Designing a nanobody against a GIY-YIG domain-containing protein

The target is a GIY-YIG domain-containing protein from a marine sediment metagenome.

Target sequence: MREKTFKNSPKGRSELPSRAGEYILLGKFGNEVYKGRTDNFRRKIKEHHYDKSKIFSYIKIKYGKEYNNDN

Starting nanobody, numbered sequentially and not by an antibody scheme: QVQLQESGGGLVQPGGSLRLSCAASGSISGISAVGWYRQTPGNQRELVATIIDNGLTFYADSLKGRFTISRENAENTVYLQMNSLKPEDTAIYYCKYTVTDFGRPSRDYWGQGTQVTVSS

The two are predicted to dock like this:
Amino acid sequence: MREKTFKNSPKGRSELPSRAGEYILLGKFGNEVYKGRTDNFRRKIKEHHYDKSKIFSYIKIKYGKEYNNDN
Amino acid sequence: QVQLQESGGGLVQPGGSLRLSCAASGSISGISAVGWYRQTPGNQRELVATIIDNGLTFYADSLKGRFTISRENAENTVYLQMNSLKPEDTAIYYCKYTVTDFGRPSRDYWGQGTQVTVSS
């Protein structure tokens, strides 16, 4: 189980793993904007970034083996 | 049962420096951000600085690089270094810990505040 936080910038988004897991979108003060789950962080966060209905500055992710093998 | 205590405030002359500390009692997990806020009588609390759990920082534009936030993970303590202090920096300074868990709603913890007075 790993957790990591990225900046919502072109560089930060490019560093997101293309992996499954849970995420939290954080505003510029570290406040929670949205929580979700995805099969691909990089794709999903790109979608949120362009959605314009959510303003966020950071992305906190949690990932590991438990998210990769949905039986 | 987390309690936050600010310290390091006091009376200082214009141009002086102070370092504020915020220590947490008890265990805290899931900290997404720690911030410093300040409040003058009759006004709302305003953000001064925030540090995110990945080390990135944000400062209010009005500080113009005079303040620095830092965090000591081993001691669970956050600092605000305030330099080139001006009378307009006079306020009560509060620390806030924001905790974000994947399984629960986020929570904020506030300190009790420490007075900073900048006057000749």

Every structure here, and every gain, loss or lack of change in binding, is computed rather than measured.

The first variant combines p.Thr50Lys and p.Leu56Met in the nanobody's CDR2, and it is predicted to bind far more weakly than the starting design. Originally, Thr50 rests against target Phe29, and Leu56 against target Lys7 and Tyr58. The variant has no reliable modelled pose, so its contacts are unknown. A long, charged lysine may be a poor neighbour for Phe29, but the two replacements cannot be judged separately. The starting design remains the baseline, the best design so far, from which each variant is made and with which it is compared.

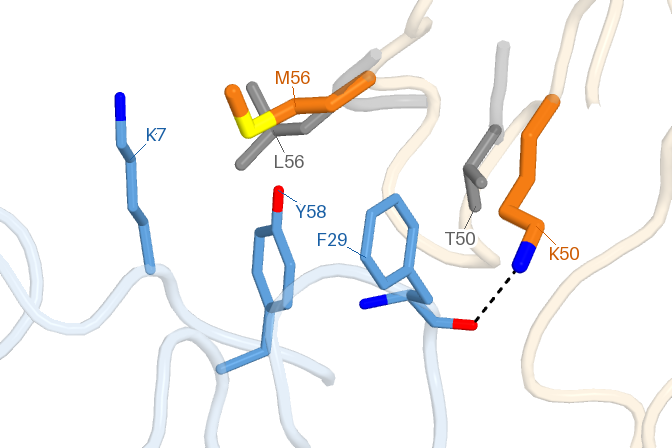
The p.Thr50Lys and p.Leu56Met sites beside target Lys7, Phe29 and Tyr58, with old side chains in gray, new ones in orange and target residues in blue. The close-ups each come from a single predicted structure, whose polar contacts are dashed; some don't hold up in repeat predictions, and the text doesn't count them.

Also in CDR2, p.Asp53Ser is predicted to leave binding about the same. Asp53 forms a hydrogen bond with target Thr5 and a salt bridge with target Lys60, while serine only grazes Thr5. Those polar contacts apparently add little, perhaps because they scarcely repay the cost of displacing water. The baseline keeps Asp53.

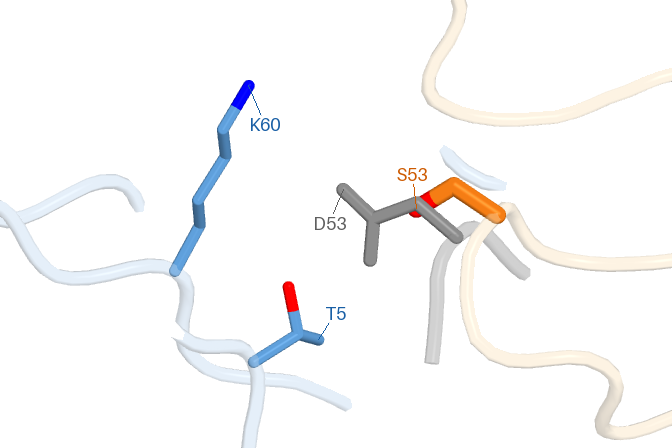
The p.Asp53Ser replacement with target Thr5 and Lys60.

Pairing p.Ile52Phe in CDR2 with p.Asp101Asn in CDR3 is predicted to diminish binding. Phe52 retains isoleucine's contact with target Tyr58 and reaches target Gly30, but the nanobody's Thr50 and Phe58 both lose touch with target Phe29. Position 101 bonds to target Lys35 through its backbone with either side chain. That makes the larger ring at 52 the likelier cause, although this pair alone cannot establish it. Neither replacement is kept.

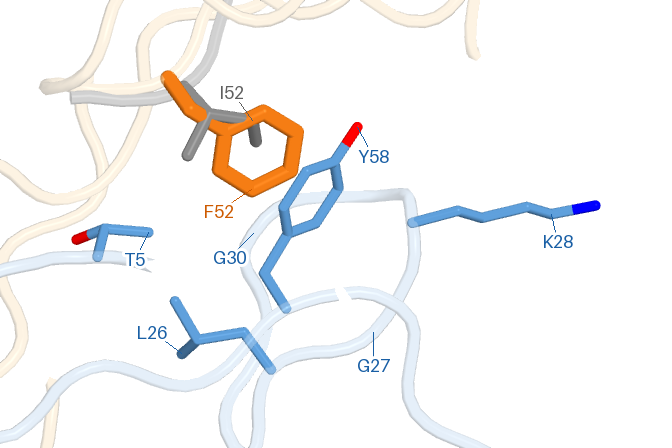
The p.Ile52Phe site among target Leu26, Gly30 and Tyr58.

With p.Ile31Tyr in CDR1 and p.Phe102Tyr in CDR3, predicted binding is essentially unchanged. Ile31 hardly reaches target Lys60, whereas Tyr31 forms a hydrogen bond to it through the backbone, and nanobody Ala33 now meets target Gly30. Phe102 nestles among target Glu3, Glu22, Tyr23, Ile24, Lys60, Ile61 and Lys62. Tyrosine stays in that site but gives up Glu3, Lys60 and Ile61, and nanobody Thr100 loses its backbone bond to Lys60. The gains and losses may cancel, and the baseline stands.

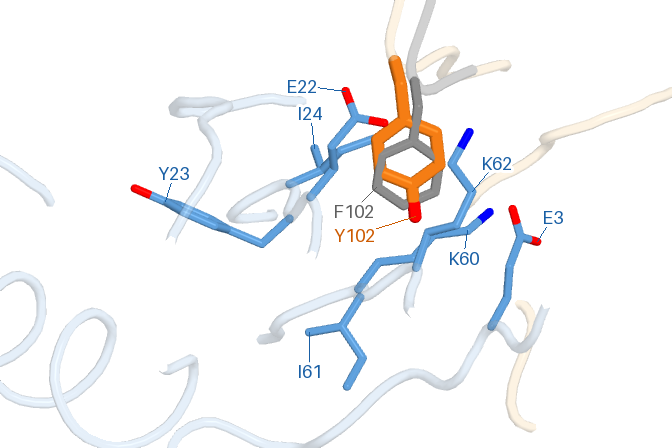
The p.Phe102Tyr site surrounded by target Glu3, Glu22, Tyr23, Ile24, Lys60, Ile61 and Lys62.

The CDR1 replacement p.Ser32Phe is predicted to bind about as tightly as the baseline. Serine's hydrogen bond to the backbone of target Gly30 gives way to a ring lying against target Thr5, Leu26, Gly30 and Tyr58. Meanwhile, nanobody Thr50 and Phe58 come away from target Phe29. New packing in one place seems to be paid for in another, and Ser32 stays.

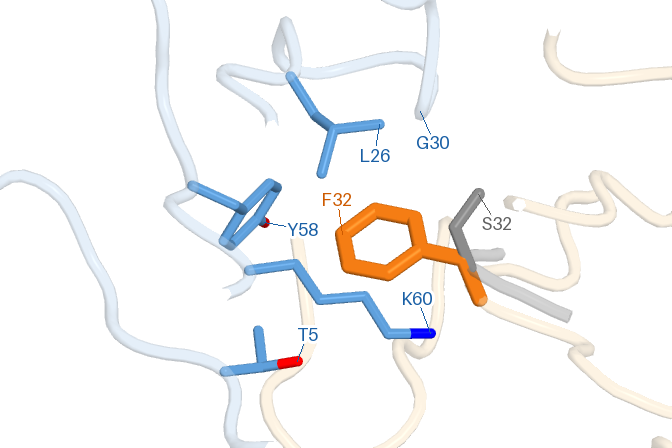
The p.Ser32Phe replacement near target Thr5, Leu26, Gly30 and Tyr58.

In CDR2, p.Leu56Ile has a neutral predicted effect on binding. Isoleucine touches target Lys7 and Tyr58 just as leucine does. The two hydrophobic side chains differ only in where they branch, which this site appears not to distinguish. The baseline is unchanged.

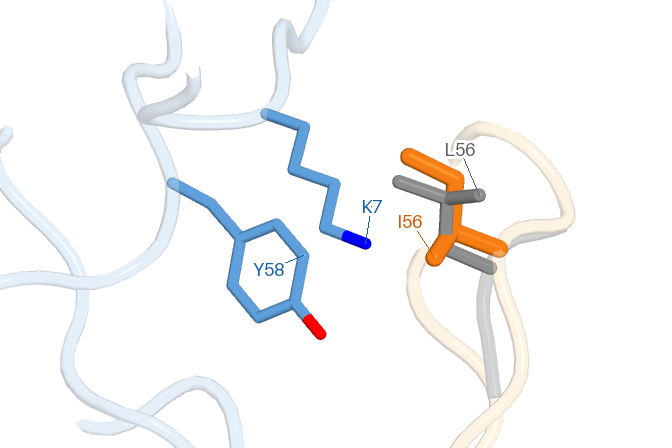
The p.Leu56Ile replacement beside target Lys7 and Tyr58.

On its own, p.Ile52Phe is predicted to diminish binding. The ring adds target Leu26 and Gly30 to the existing contact with Tyr58, yet nanobody Ser32 loses its hydrogen bond to Gly30, and nanobody Thr50 separates from target Phe29. This replacement is therefore enough to cause a predicted loss without p.Asp101Asn. Its bulk probably shifts neighbouring residues out of place, so a side chain can touch more of the target and still make a poorer fit. Ile52 is retained.

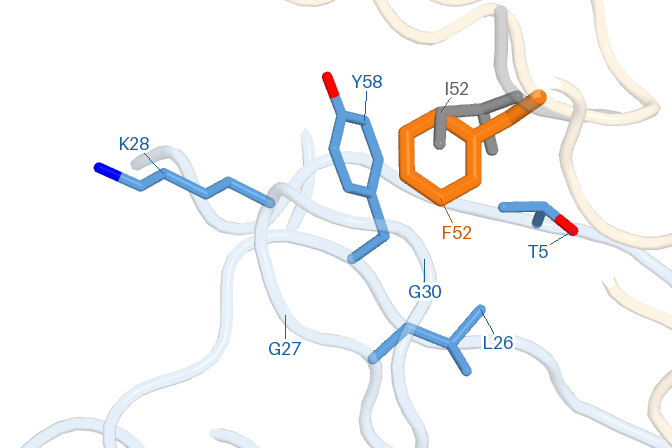
The single p.Ile52Phe replacement with target Leu26, Gly30 and Tyr58.

A variant carrying p.Ser32Glu in CDR1 and p.Arg104Tyr in CDR3 is predicted to bind much more weakly. In the baseline, Ser32 bonds to the backbone of target Gly30, and the backbone of Arg104 bonds to target Lys35. The altered nanobody cannot be placed with confidence. Burying glutamate's charge could be costly, as could losing the arginine, and both replacements are dropped.

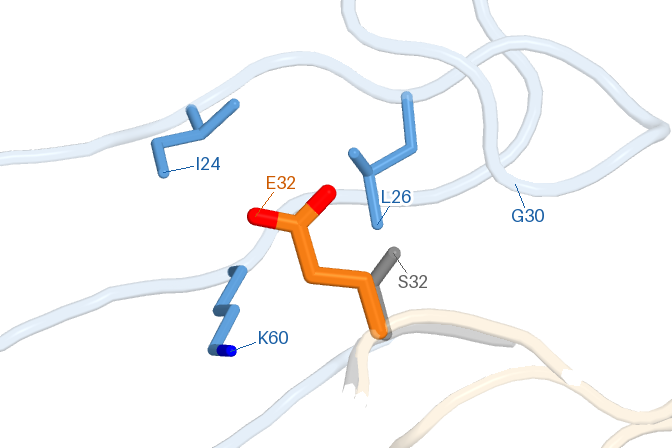
The p.Ser32Glu site, overlaid on the baseline pose, with target Ile24, Leu26, Gly30 and Lys60.

Together, p.Ile52Val in CDR2 and p.Pro105Tyr in CDR3 are predicted to diminish binding sharply. Ile52 normally leans on target Tyr58, while Pro105 only brushes target Lys35, and no dependable pose emerges for the variant. Valine may leave a gap, or removing the rigid proline may loosen CDR3, since a residue can shape a loop while making little contact itself. The baseline holds.

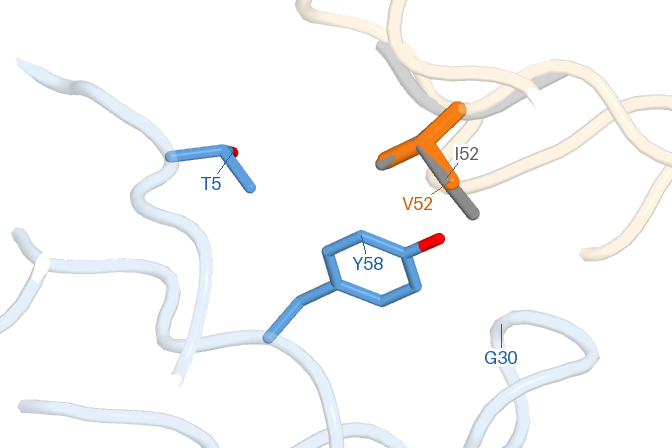
The p.Ile52Val site near target Thr5, Gly30 and Tyr58.

Combining p.Asn54Gly in CDR2 with p.Pro105Ile in CDR3 gives a nanobody predicted to bind far more weakly. Asn54 sits against target Thr5 and bonds to its backbone, and glycine has no side chain to offer there. The new arrangement is uncertain. Both variants lacking Pro105 fare badly, which suggests a structural role for it, though each carries another replacement. This pair is set aside.

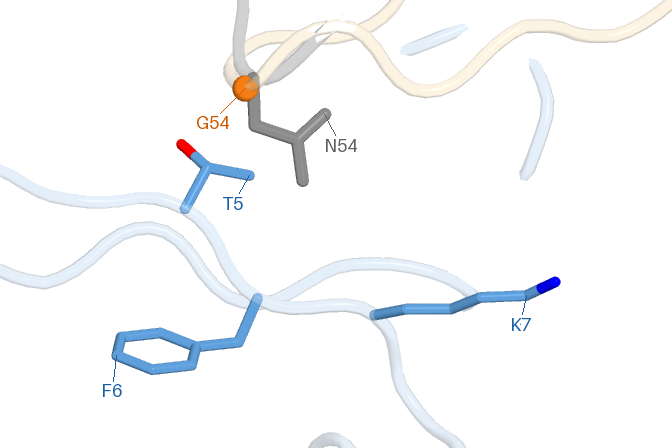
The p.Asn54Gly site, superimposed on the baseline pose, beside target Thr5, Phe6 and Lys7.

The adjacent CDR2 replacements p.Ile52Ser and p.Asp53Lys are predicted to diminish binding greatly. With no trustworthy pose, the old contacts are the only guide. Serine removes most of the hydrophobic surface that meets target Tyr58, and lysine puts a positive charge where aspartate pairs with target Lys60. Losing that salt bridge is tolerated in p.Asp53Ser, so repulsion or the smaller residue at 52 is a more plausible cause. Neither is adopted.

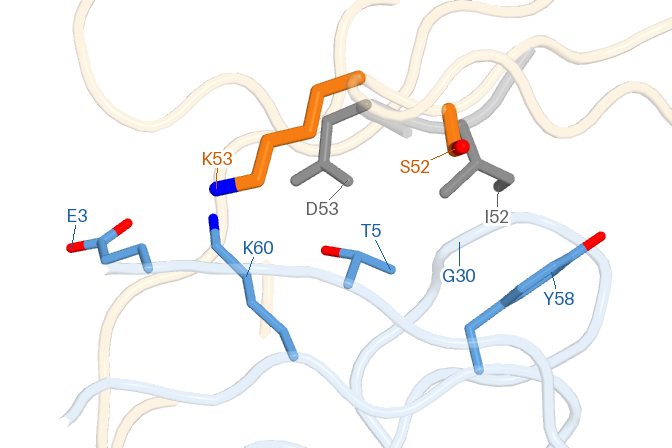
The p.Ile52Ser and p.Asp53Lys sites, overlaid on the baseline pose, with target Thr5, Tyr58 and Lys60.

With p.Phe102Gln alone, the nanobody is predicted to bind much more weakly. The CDR3 phenylalanine lies against target strands carrying Glu3, Glu22 to Ile24, and Lys60 to Lys62, and the glutamine variant finds no convincing placement. Although many of those residues are charged, their carbon stems can join Ile24 in cradling a ring. A flexible, polar amide is probably a poor substitute, and the variant is discarded.

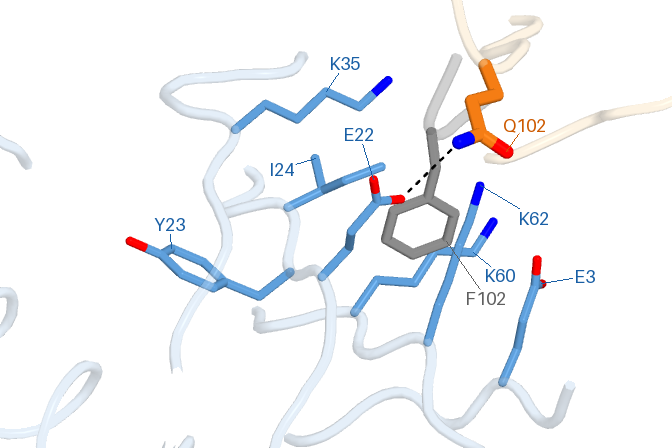
The p.Phe102Gln replacement among target Glu3, Glu22, Tyr23, Ile24, Lys60 and Lys62.

The CDR2 pair p.Ile52Phe and p.Asn54Asp is predicted to diminish binding. The original residues contact target Tyr58 and Thr5, respectively, but the variant's pose is too uncertain to compare. Because Phe52 is unfavorable by itself, the result says little about aspartate at 54. The baseline stays as it is.

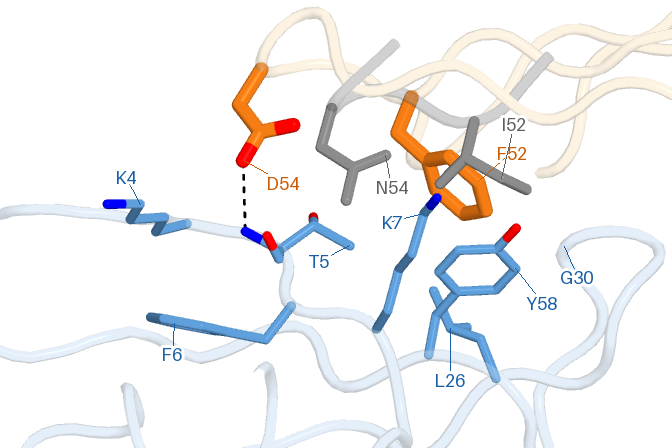
The p.Ile52Phe and p.Asn54Asp sites with target Thr5, Lys7, Leu26, Gly30 and Tyr58.

Back in CDR3, p.Phe102Ser is predicted to diminish binding severely. Serine is too small to cover the surface that phenylalanine occupies around target Ile24 and Lys62, and no reliable complex is modelled. A short and a long polar residue have now each fared badly alone, pointing to a need for the ring's broad packing surface. Serine is not kept.

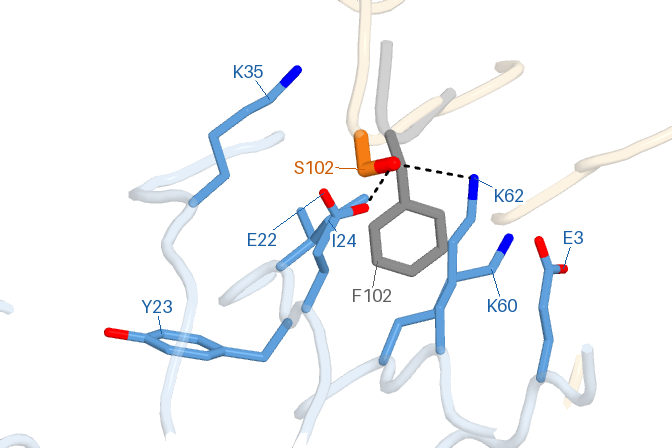
The p.Phe102Ser replacement with target Glu22, Tyr23, Ile24, Lys60 and Lys62.

Pairing p.Asn54Ile in CDR2 with p.Gly103Arg in CDR3 is predicted to boost binding. Ile54 gives up asparagine's hydrogen bond to the backbone of target Thr5 but still rests against that residue. Gly103 has no consistent partner, whereas Arg103 forms a salt bridge with target Glu22. The arginine also comes near the like charge of target Lys62, and nanobody Thr100 loses its backbone bond to target Lys60. The salt bridge may outweigh those costs, although the isoleucine could also contribute. Both replacements enter the baseline.

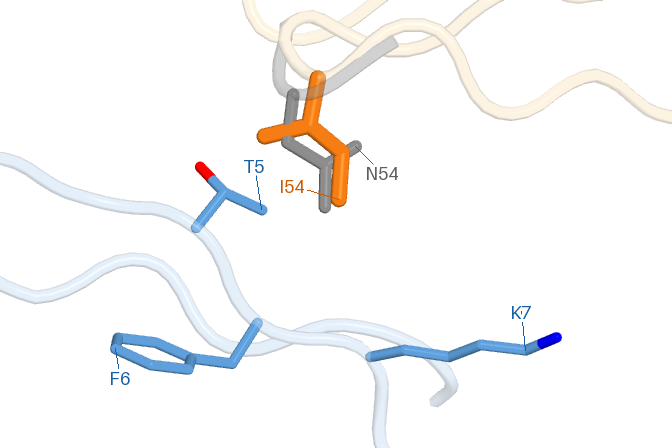
The p.Asn54Ile site beside target Thr5, Phe6 and Lys7.

Adding p.Ser32His in CDR1 and p.Phe102Asp in CDR3 gives a variant predicted to bind far more weakly than this new baseline. Its contacts cannot be assigned with confidence. Aspartate removes the ring and brings a negative charge to a site bordered by target Glu3 and Glu22, so it could well account for the loss. The effect of exchanging the small serine for histidine remains unknown, and both are left behind.

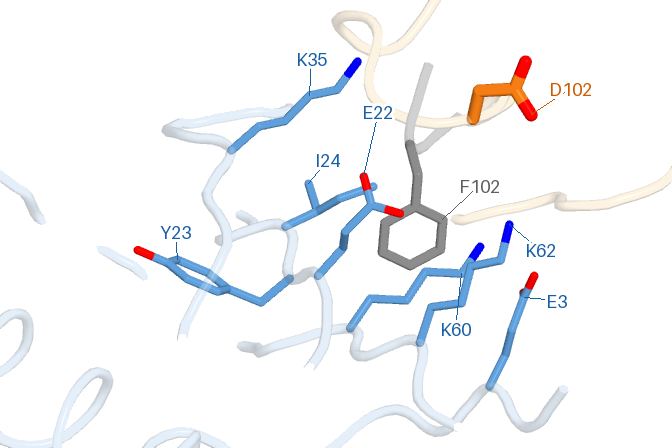
The p.Phe102Asp site, laid over the baseline pose, among target Glu3, Glu22, Ile24, Lys60 and Lys62.

With p.Thr98Ile and p.Phe102Tyr, both in CDR3, the nanobody is predicted to bind more tightly. Thr98 only skims target Gly30, while isoleucine settles against both Gly30 and Asn31. Tyr102 preserves phenylalanine's packing and adds hydrogen bonds to target Glu3 and the backbone of target Ile61. Nanobody Ile52 also gains contact with target Phe29. The same tyrosine was part of a neutral pair earlier, so the gain could come from Ile98, from a better seated ring in this background, or from both. The two are carried forward.

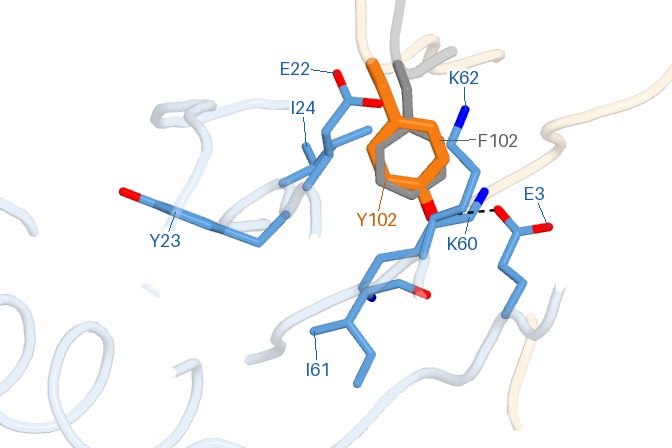
The p.Phe102Tyr site with target Glu3, Glu22, Tyr23, Ile24, Lys60, Ile61 and Lys62.

The single CDR2 replacement p.Leu56Asp is predicted to boost binding. Leucine simply lies against target Lys7 and Tyr58. Aspartate forms a salt bridge with the lysine and a hydrogen bond with the tyrosine while still touching it, and nanobody Ile54 now reaches Lys7 too. Given the neutral result for isoleucine at 56, this site seems to accept a hydrophobic residue but prefer one that complements its charged and polar groups. Asp56 joins the baseline.

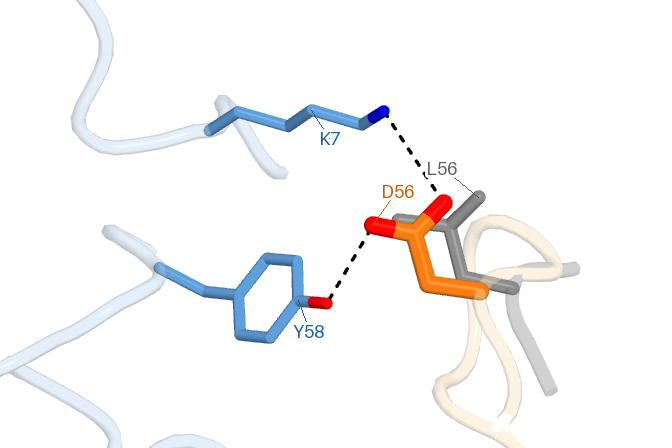
The p.Leu56Asp replacement beside target Lys7 and Tyr58.

In CDR1, p.Ser32Trp is predicted to diminish binding. Ser32 touches target Leu26 in the current baseline, and tryptophan extends across target Thr5, Gly30, Tyr58 and Lys60 as well. Nanobody Asp53 gains a salt bridge to Lys60, and nanobody Ser106 a hydrogen bond to target Glu32. However, the nanobody's own Gly30 and Thr100 lose their hydrogen bonds to Lys60, and its Ile52 leaves target Phe29. As with phenylalanine at 32, bulk appears to displace other contacts, this time at a net cost. Serine stays.

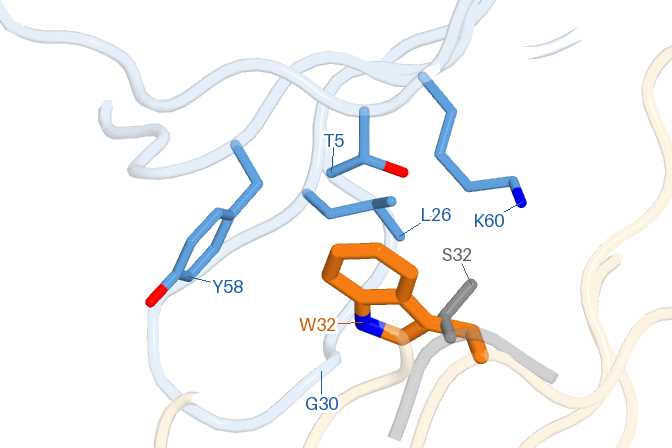
The p.Ser32Trp replacement among target Thr5, Leu26, Gly30, Tyr58 and Lys60.

The best design overall carries p.Asn54Ile, p.Leu56Asp, p.Thr98Ile, p.Phe102Tyr and p.Gly103Arg. It is predicted to bind far more tightly than the starting nanobody, with moderate confidence in the modelled interface.

Final sequence: QVQLQESGGGLVQPGGSLRLSCAASGSISGISAVGWYRQTPGNQRELVATIIDIGDTFYADSLKGRFTISRENAENTVYLQMNSLKPEDTAIYYCKYIVTDYRRPSRDYWGQGTQVTVSS

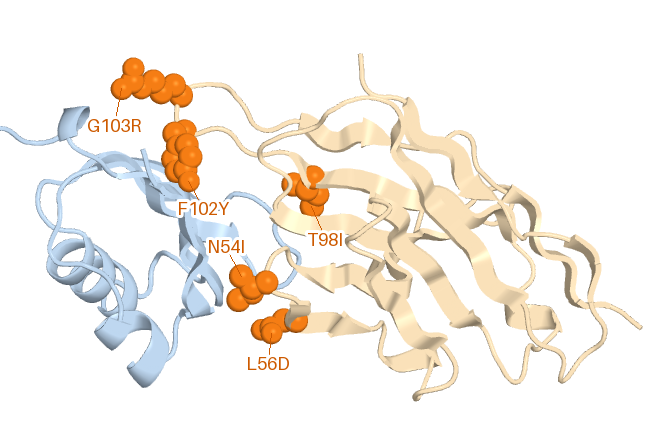
The whole final complex, with the target in pale blue, the nanobody in pale orange and the side chains that differ from the start as orange spheres.

Against this target, the predictions favor an aromatic ring at nanobody position 102, either phenylalanine or tyrosine, seated among the target strands around Ile24 and Lys62. They also favor aspartate at 56, facing target Lys7 and Tyr58, which is the only gain traced to a single replacement. Isoleucine at 54 against target Thr5, arginine at 103 near target Glu22, and isoleucine at 98 against target Gly30 are supported as members of favorable pairs.

Around these positions, the favored design keeps Leu47, Thr50, Ile52 and Phe58 gathered about target Phe29, with the backbone at nanobody positions 101 and 104 bonded to target Lys35. Isoleucine is the best supported choice at 52, a small serine suffices at 32, and 53 tolerates aspartate or serine. The predictions argue against polar residues without a ring at 102, phenylalanine at 52 and tryptophan at 32. More tentatively, since the evidence comes from pairs, they discourage lysine at 50 or 53, glutamate at 32 and the loss of Pro105. Overall, they favor side chains that complement nearby target groups over bulk that unsettles existing contacts.